# A nanobody on the helical face of a cyanobacterial protein

The binder covers a helical surface where leucine, valine and phenylalanine side chains lie among glutamates and other polar residues. The target is a protein from Cyanobacteriota annotated as isopropylmalate/homocitrate/citramalate synthase, possibly a single domain of it. The binder is a nanobody that reaches this surface through its CDR2 and CDR3 loops.

Target sequence: MEKEDFLYPRSRYYGQVKPENLVFNANLQEFAQKVNLICNLETGGKITTIEAYEEIKALWKELKKSKNSLQIDQDSSEGDTGNT

Starting nanobody: EVQLVESGGGLVKPGGSLRLSCAASGFTLSTRSNAWFRQAPGKEREFVSAISSAGITFYADSVKGRFTISRDNAKNSLYLQMNSLRAEDTAVYYCAADKSSGFIIIHPEELDYWGQGTLVTVSS

Backbone model:
Amino acid sequence: MEKEDFLYPRSRYYGQVKPENLVFNANLQEFAQKVNLICNLETGGKITTIEAYEEIKALWKELKKSKNSLQIDQDSSEGDTGNT
Amino acid sequence: EVQLVESGGGLVKPGGSLRLSCAASGFTLSTRSNAWFRQAPGKEREFVSAISSAGITFYADSVKGRFTISRDNAKNSLYLQMNSLRAEDTAVYYCAADKSSGFIIIHPEELDYWGQGTLVTVSS
Repeated sequence: MEKEDFLYPRSRYYGQVKPENLVFNANLQEFAQKVNLICNLETGGKITTIEAYEEIKALWKELKKSKNSLQIDQDSSEGDTGNT
Repeated sequence: EVQLVESGGGLVKPGGSLRLSCAASGFTLSTRSNAWFRQAPGKEREFVSAISSAGITFYADSVKGRFTISRDNAKNSLYLQMNSLRAEDTAVYYCAADKSSGFIIIHPEELDYWGQGTLVTVSS
């Protein structure tokens, strides 16, 4: 369909280009890098397995605070609780 | 005692460059999120740039491509390289840091530590 090319969803669908969504994407990258670091420390014996688990859990808690502070859309967010 | 001290502000012509510095004492910058904000006369404090504890950078659209945030962990210092300066960049620039989180924060009310600011004037 030729008309669908000019209506290409990419130009519209990523209305998620709101500043808050871009910040949260950067914080997802921060989370991923921190988890990788924690795993490397555990593999290298610098921290125990339970210490690694607790650090990731704490890191997730901080990411959740970031999501709430940025008011990320509950309909499309991971960790949807269904409360909203 | 926690302290952030900005320096490097001054008068510069349009198209010019400045490098701002922020020296931290009493805490470690690299274990938390750091940011630059600015405030023009009569305007609200505006987000400029941030760097996460892991080094992930983020920029306001108005400065992206012209400004570069960086951190020197050995000197416990945050920097803002400002190139291609424009009149609308005229403001007091503030260094800020979060108390505990390493994630990027763009809302000034959520940042705990602030410097006193350094004035940047871009004028013919």

Numbering runs sequentially along each chain and follows no antibody scheme. All structures and binding effects here come from computation, not experiment. Each step is compared with the reference, the best design up to that point.

## CDR2 and the centre of the site

Step 1 is Ser52Tyr, replacing a CDR2 serine that lies against target Glu30 and hydrogen-bonds to it. The predicted loss is large. The variant cannot be placed reliably, probably because a ring does not fit where the small hydroxyl meets the glutamate.

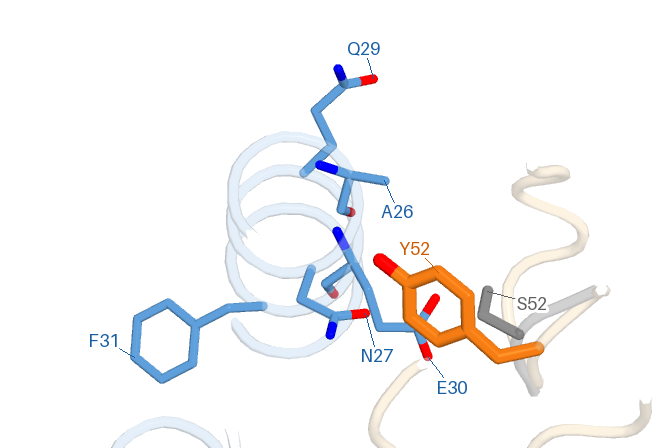
Ser52Tyr overlaid on the earlier pose, with the old side chain gray, the new one orange, and target Ala26, Asn27, Gln29, Glu30 and Phe31 blue. Each close-up shows one of several predicted models, with close polar atoms joined by dashes; only those that persist from model to model count as bonds in the text.

Step 2, Phe103His, changes a CDR3 ring nestled among target Asn27, Glu30, Phe31, Leu59, Glu62 and Leu63. The variant is far inferior by the score, and its position is uncertain. Histidine is smaller and more polar, which likely suits this pocket's hydrophobic lining poorly.

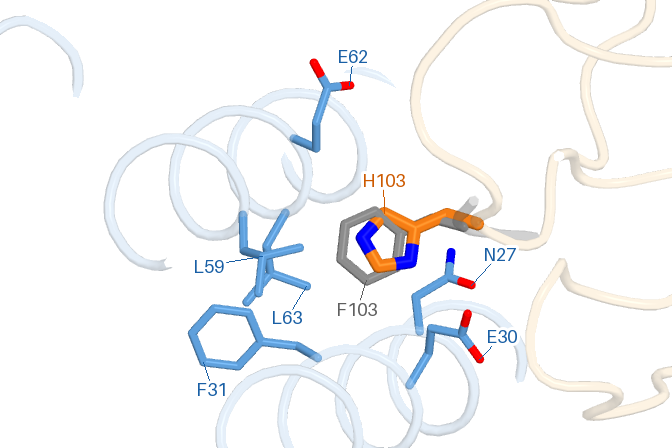
Phe103His among target Asn27, Glu30, Phe31, Leu59, Glu62 and Leu63.

In step 3, Ile56His replaces a side chain resting on target Gln29 and Glu30. Predicted binding is reduced. The histidine only grazes target Ala26, and binder Ser52 loses its packing against target Glu30, suggesting that isoleucine helps seat CDR2.

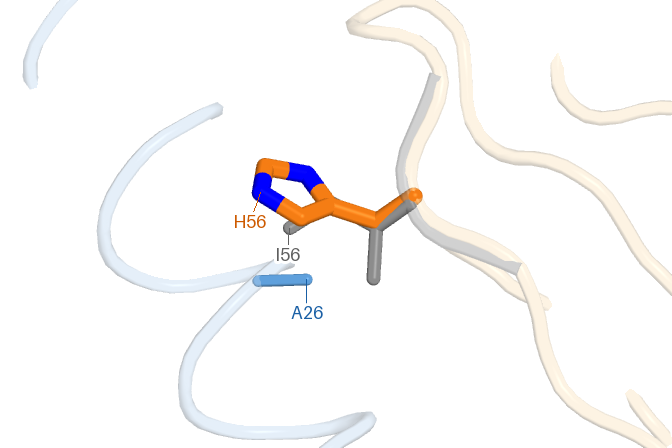
Ile56His near target Ala26, with the old binder overlaid on the new pose.

## CDR3 across the helices

Step 4, Phe103Thr, removes the ring from the pocket around target Phe31, Leu59 and Leu63. The variant underperforms in silico and has no dependable pose. Threonine is presumably too short to fill the space.

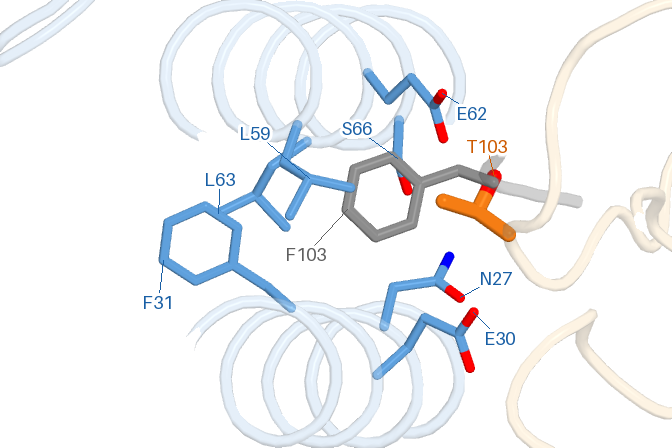
Phe103Thr with target Asn27, Glu30, Phe31, Leu59, Glu62, Leu63 and Ser66.

Step 5 makes the replacement Glu110Tyr, where the glutamate hydrogen-bonds to target Ser69. The modelled interface deteriorates. Tyrosine lies against target Asn68 and Ser69, and its backbone bonds to target Lys65, which also gains a salt bridge with binder Asp98. However, the original hydrogen bond disappears, and binder Ser52 and Ile56 lose some packing. These losses may outweigh the additions.

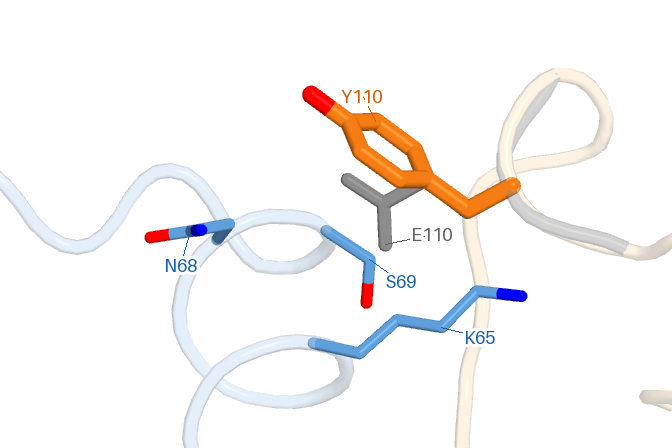
Glu110Tyr beside target Lys65, Asn68 and Ser69, with the old binder overlaid on the new pose.

Step 6 is Ile104Thr. The isoleucine covers target Val23 while its backbone hydrogen-bonds to target Asn27. Predicted binding is sharply reduced, and no trustworthy arrangement emerges. Threonine could offer the same backbone bond, so the likelier cause is the loss of hydrophobic cover.

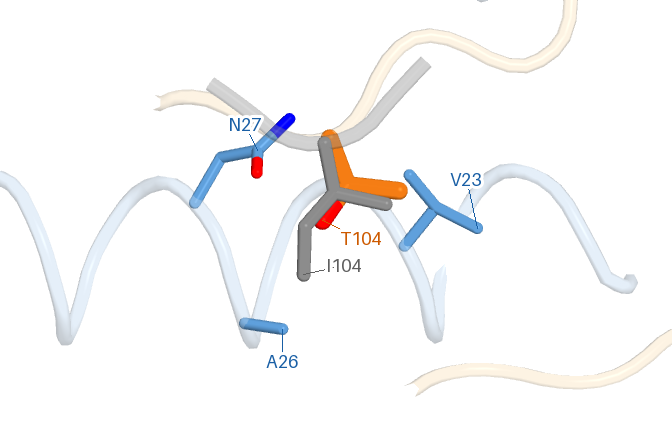
Ile104Thr beside target Val23, Ala26 and Asn27.

## Where both loops meet the target

Step 7 combines Ser52Tyr, Phe58Val and Phe103Val. The old residues touch, respectively, target Glu30, the Leu22 and Val23 patch, and the Phe31 pocket. The combination underperforms badly in silico, leaving the binding geometry unresolved. Ser52Tyr alone already brings a large predicted loss, so the cost of shrinking either ring cannot be separated out.

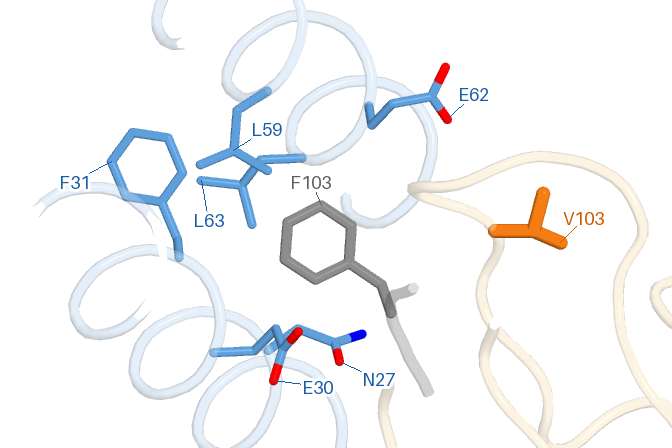
Phe103Val overlaid on the earlier pose, among target Asn27, Glu30, Phe31, Leu59, Glu62 and Leu63.

Step 8 joins Ser53Asp, Phe58Leu and Ser101Tyr. In the reference, binder Ser53 hydrogen-bonds to target Glu30 and Lys34, binder Phe58 covers target Leu22 and Val23, and binder Ser101 brushes target Glu62. A large predicted loss follows, with no reliable placement. Repulsion between the new aspartate and target Glu30 is plausible, but any of the replacements could contribute.

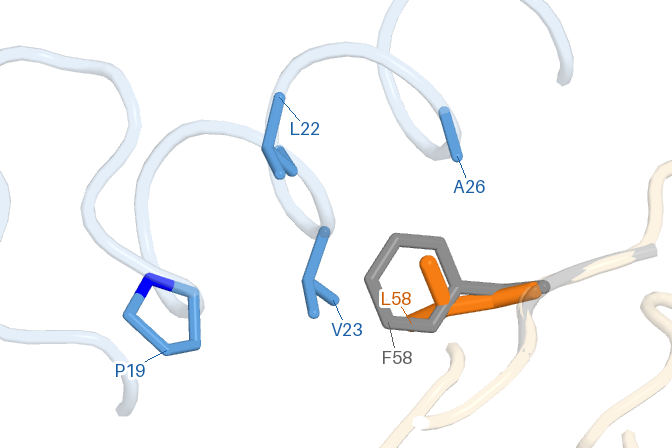
Phe58Leu overlaid on the earlier pose, near target Pro19, Leu22, Val23 and Ala26.

## The pocket and its surroundings

Step 9, Gly102Tyr, adds a side chain where glycine scarcely reaches target Glu30. Predicted binding is essentially unchanged, and the replacement is not kept. Tyrosine contacts target Glu30, Lys34 and Leu59, but binder Ser53 loses a hydrogen bond to that glutamate, perhaps cancelling the benefit.

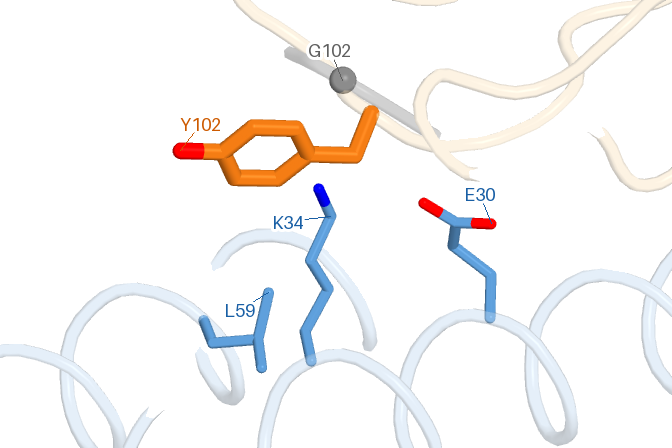
Gly102Tyr with target Glu30, Lys34 and Leu59.

In step 10, Phe103Lys exchanges the ring beside target Phe31, Leu59 and Leu63 for a flexible, charged chain. By the score the variant is far inferior, and it finds no convincing pose. Although target Glu30 and Glu62 are nearby, they probably cannot compensate for putting a charge in a hydrophobic pocket.

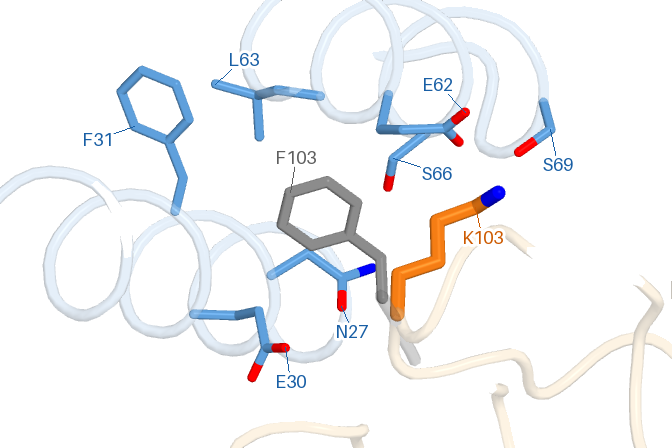
Phe103Lys with target Asn27, Glu30, Phe31, Glu62, Leu63, Ser66 and Ser69.

Step 11 is His107Tyr, at a CDR3 position in faint contact with target Ser69 and Leu70. It outperforms the starting design in silico and becomes the reference. Tyrosine settles against target Leu70, and its longer reach seems to turn a glancing contact into useful packing.

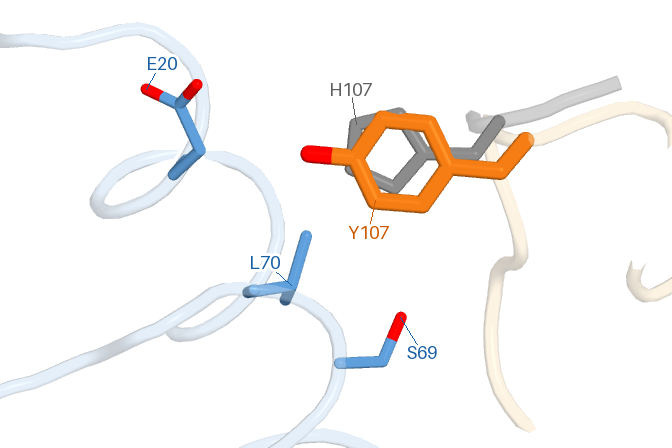
His107Tyr near target Glu20, Ser69 and Leu70.

Step 12, Gly55Tyr, alters a CDR2 glycine that just skims target Glu30. The result is a predicted loss. Tyrosine finds no lasting contact, and binder Ser52 loses its packing against target Glu30. The loop may rely on a backbone shape that glycine adopts more easily.

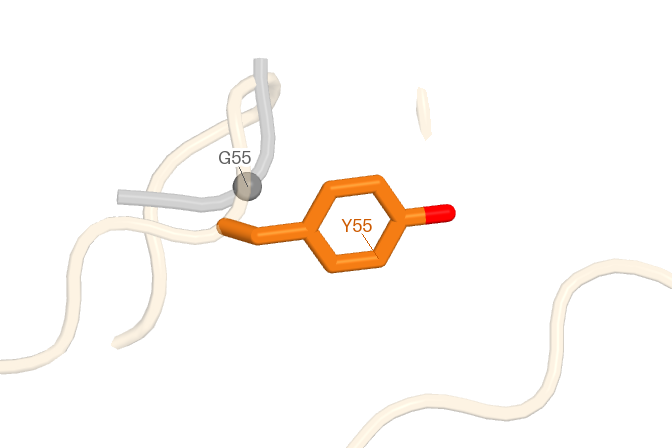
Gly55Tyr, with no target residue close enough to be drawn.

Step 13 introduces Gly102Pro at the CDR3 glycine that lightly touches target Glu30. The modelled interface improves, and proline joins Tyr107 in the reference. Its compact ring meets target Glu30, Lys34, Leu59 and Glu62 without costing the hydrogen bond lost with tyrosine here. It may also stiffen the loop beside binder Phe103.

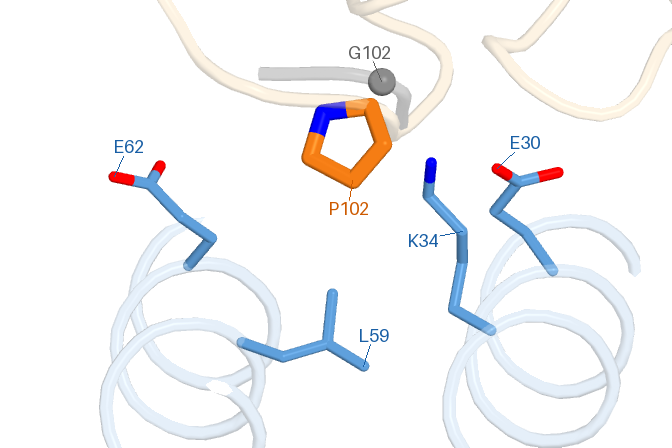
Gly102Pro with target Glu30, Lys34, Leu59 and Glu62.

## Around target Glu30

Step 14 combines Ala54Leu, Asp98Ser and Glu110Asp. The alanine touches target Gln33 and bonds through its backbone to target Glu30, the aspartate has no steady target partner, and the glutamate hydrogen-bonds to target Ser69. Predicted binding is improved, and all three replacements are carried forward.

Binder Leu54 keeps the backbone bond and spreads over target Glu30, Gln33, Lys34 and Leu37. Binder Ser98 makes no steady contact, while Asp110 retains the bond to target Ser69. New hydrogen bonds link binder Ser100 to target Glu62 and binder Tyr107 to target Glu20, although binder Ile56 and Pro102 shed some packing. The leucine's broader coverage is a plausible cause, but no variant isolates it.

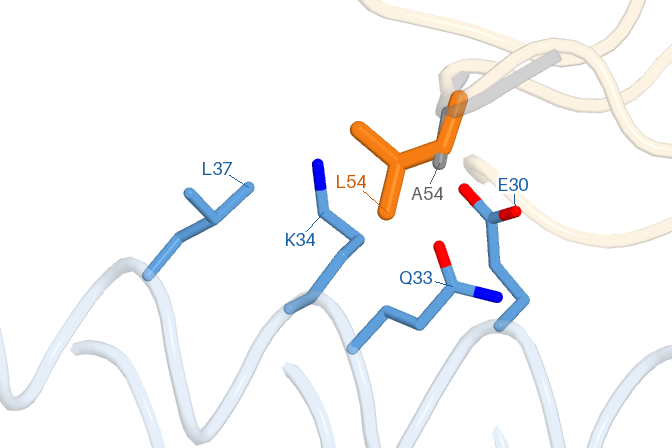
Ala54Leu with target Glu30, Gln33, Lys34 and Leu37.

Step 15 applies Phe103Lys to this updated reference, whose ring still sits among target Phe31, Leu59 and Leu63. The modelled interface deteriorates severely, and the binder cannot be positioned with confidence. The contacts added nearby apparently cannot substitute for the ring.

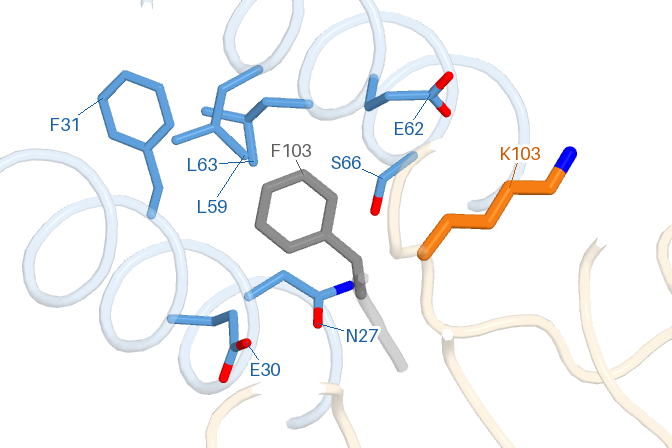
Phe103Lys overlaid on the earlier pose, among target Asn27, Glu30, Phe31, Leu59, Glu62, Leu63 and Ser66.

Step 16, Ser52Gly, removes the side chain that touches and hydrogen-bonds to target Glu30. The variant is inferior by the score. Glycine hardly reaches the glutamate, and a bond gained between that residue and binder Ser53 does not appear to compensate. Together with step 1, this suggests that both small size and a hydroxyl matter here.

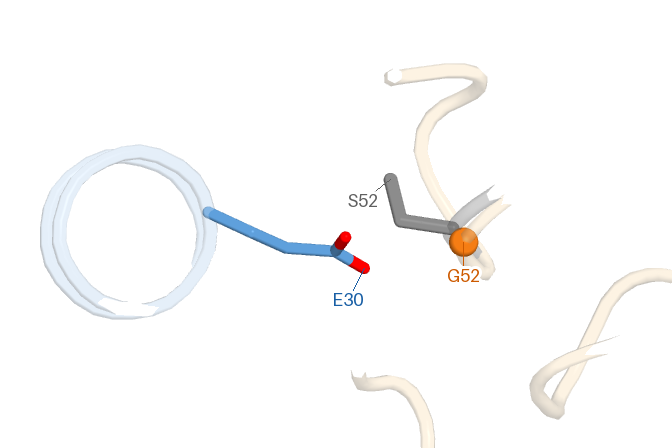
Ser52Gly beside target Glu30.

Step 17, Phe103Tyr, adds a hydroxyl to the ring in the pocket formed around target Phe31, Leu59 and Leu63. The variant performs about equally in silico, so the reference keeps phenylalanine. Tyrosine preserves most of the packing and hydrogen-bonds to the backbone of target Leu59, which may just repay the cost of burying its hydroxyl.

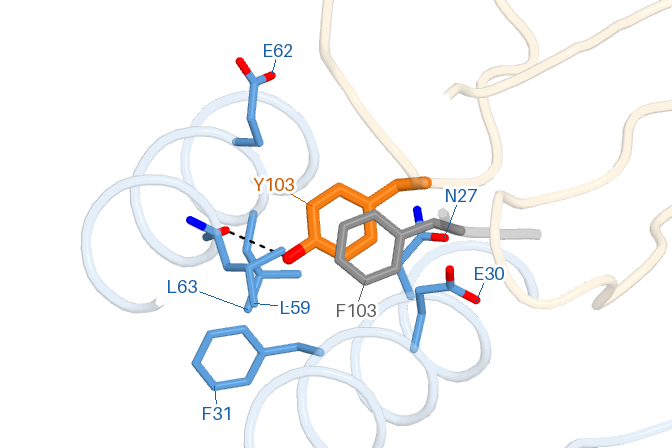
Phe103Tyr among target Asn27, Glu30, Phe31, Leu59, Glu62 and Leu63.

## The whole interface

The best design is the reference from step 14, carrying Ala54Leu, Asp98Ser, Gly102Pro, His107Tyr and Glu110Asp. It is far superior to the start by the score, and its interface is predicted with confidence.

Final nanobody: EVQLVESGGGLVKPGGSLRLSCAASGFTLSTRSNAWFRQAPGKEREFVSAISSLGITFYADSVKGRFTISRDNAKNSLYLQMNSLRAEDTAVYYCAASKSSPFIIIYPEDLDYWGQGTLVTVSS

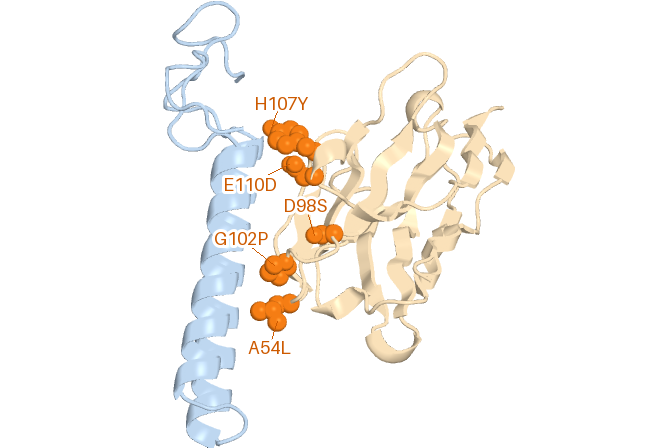
The final complex, with the target pale blue, the binder pale orange and side chains that differ from the start as orange spheres.

The predictions favor phenylalanine or tyrosine at binder position 103, filling the pocket lined by target Phe31, Leu59 and Leu63. Beside it, they favor a compact proline at 102 and a hydrophobic isoleucine at 104 over target Val23. Tyrosine at binder position 107 extends the interface to target Leu70 and Glu20. Binder Phe58 and Ile106 also cover the patch around target Val23, though neither is tested alone.

In CDR2, the preferred arrangement keeps Ser52 bonded to target Glu30, with glycine at 55 and isoleucine at 56. Serine at 53, leucine at 54 and, in CDR3, an acidic residue at 110 bonded to target Ser69 all fit the best model, with less certain individual contributions.

The predictions argue against histidine, threonine or lysine at binder position 103, threonine at 104, histidine at 56, glycine at 52, and tyrosine at 52, 55 or 110. Added contacts appear most useful when the pocket stays filled and CDR2 keeps its hold on target Glu30.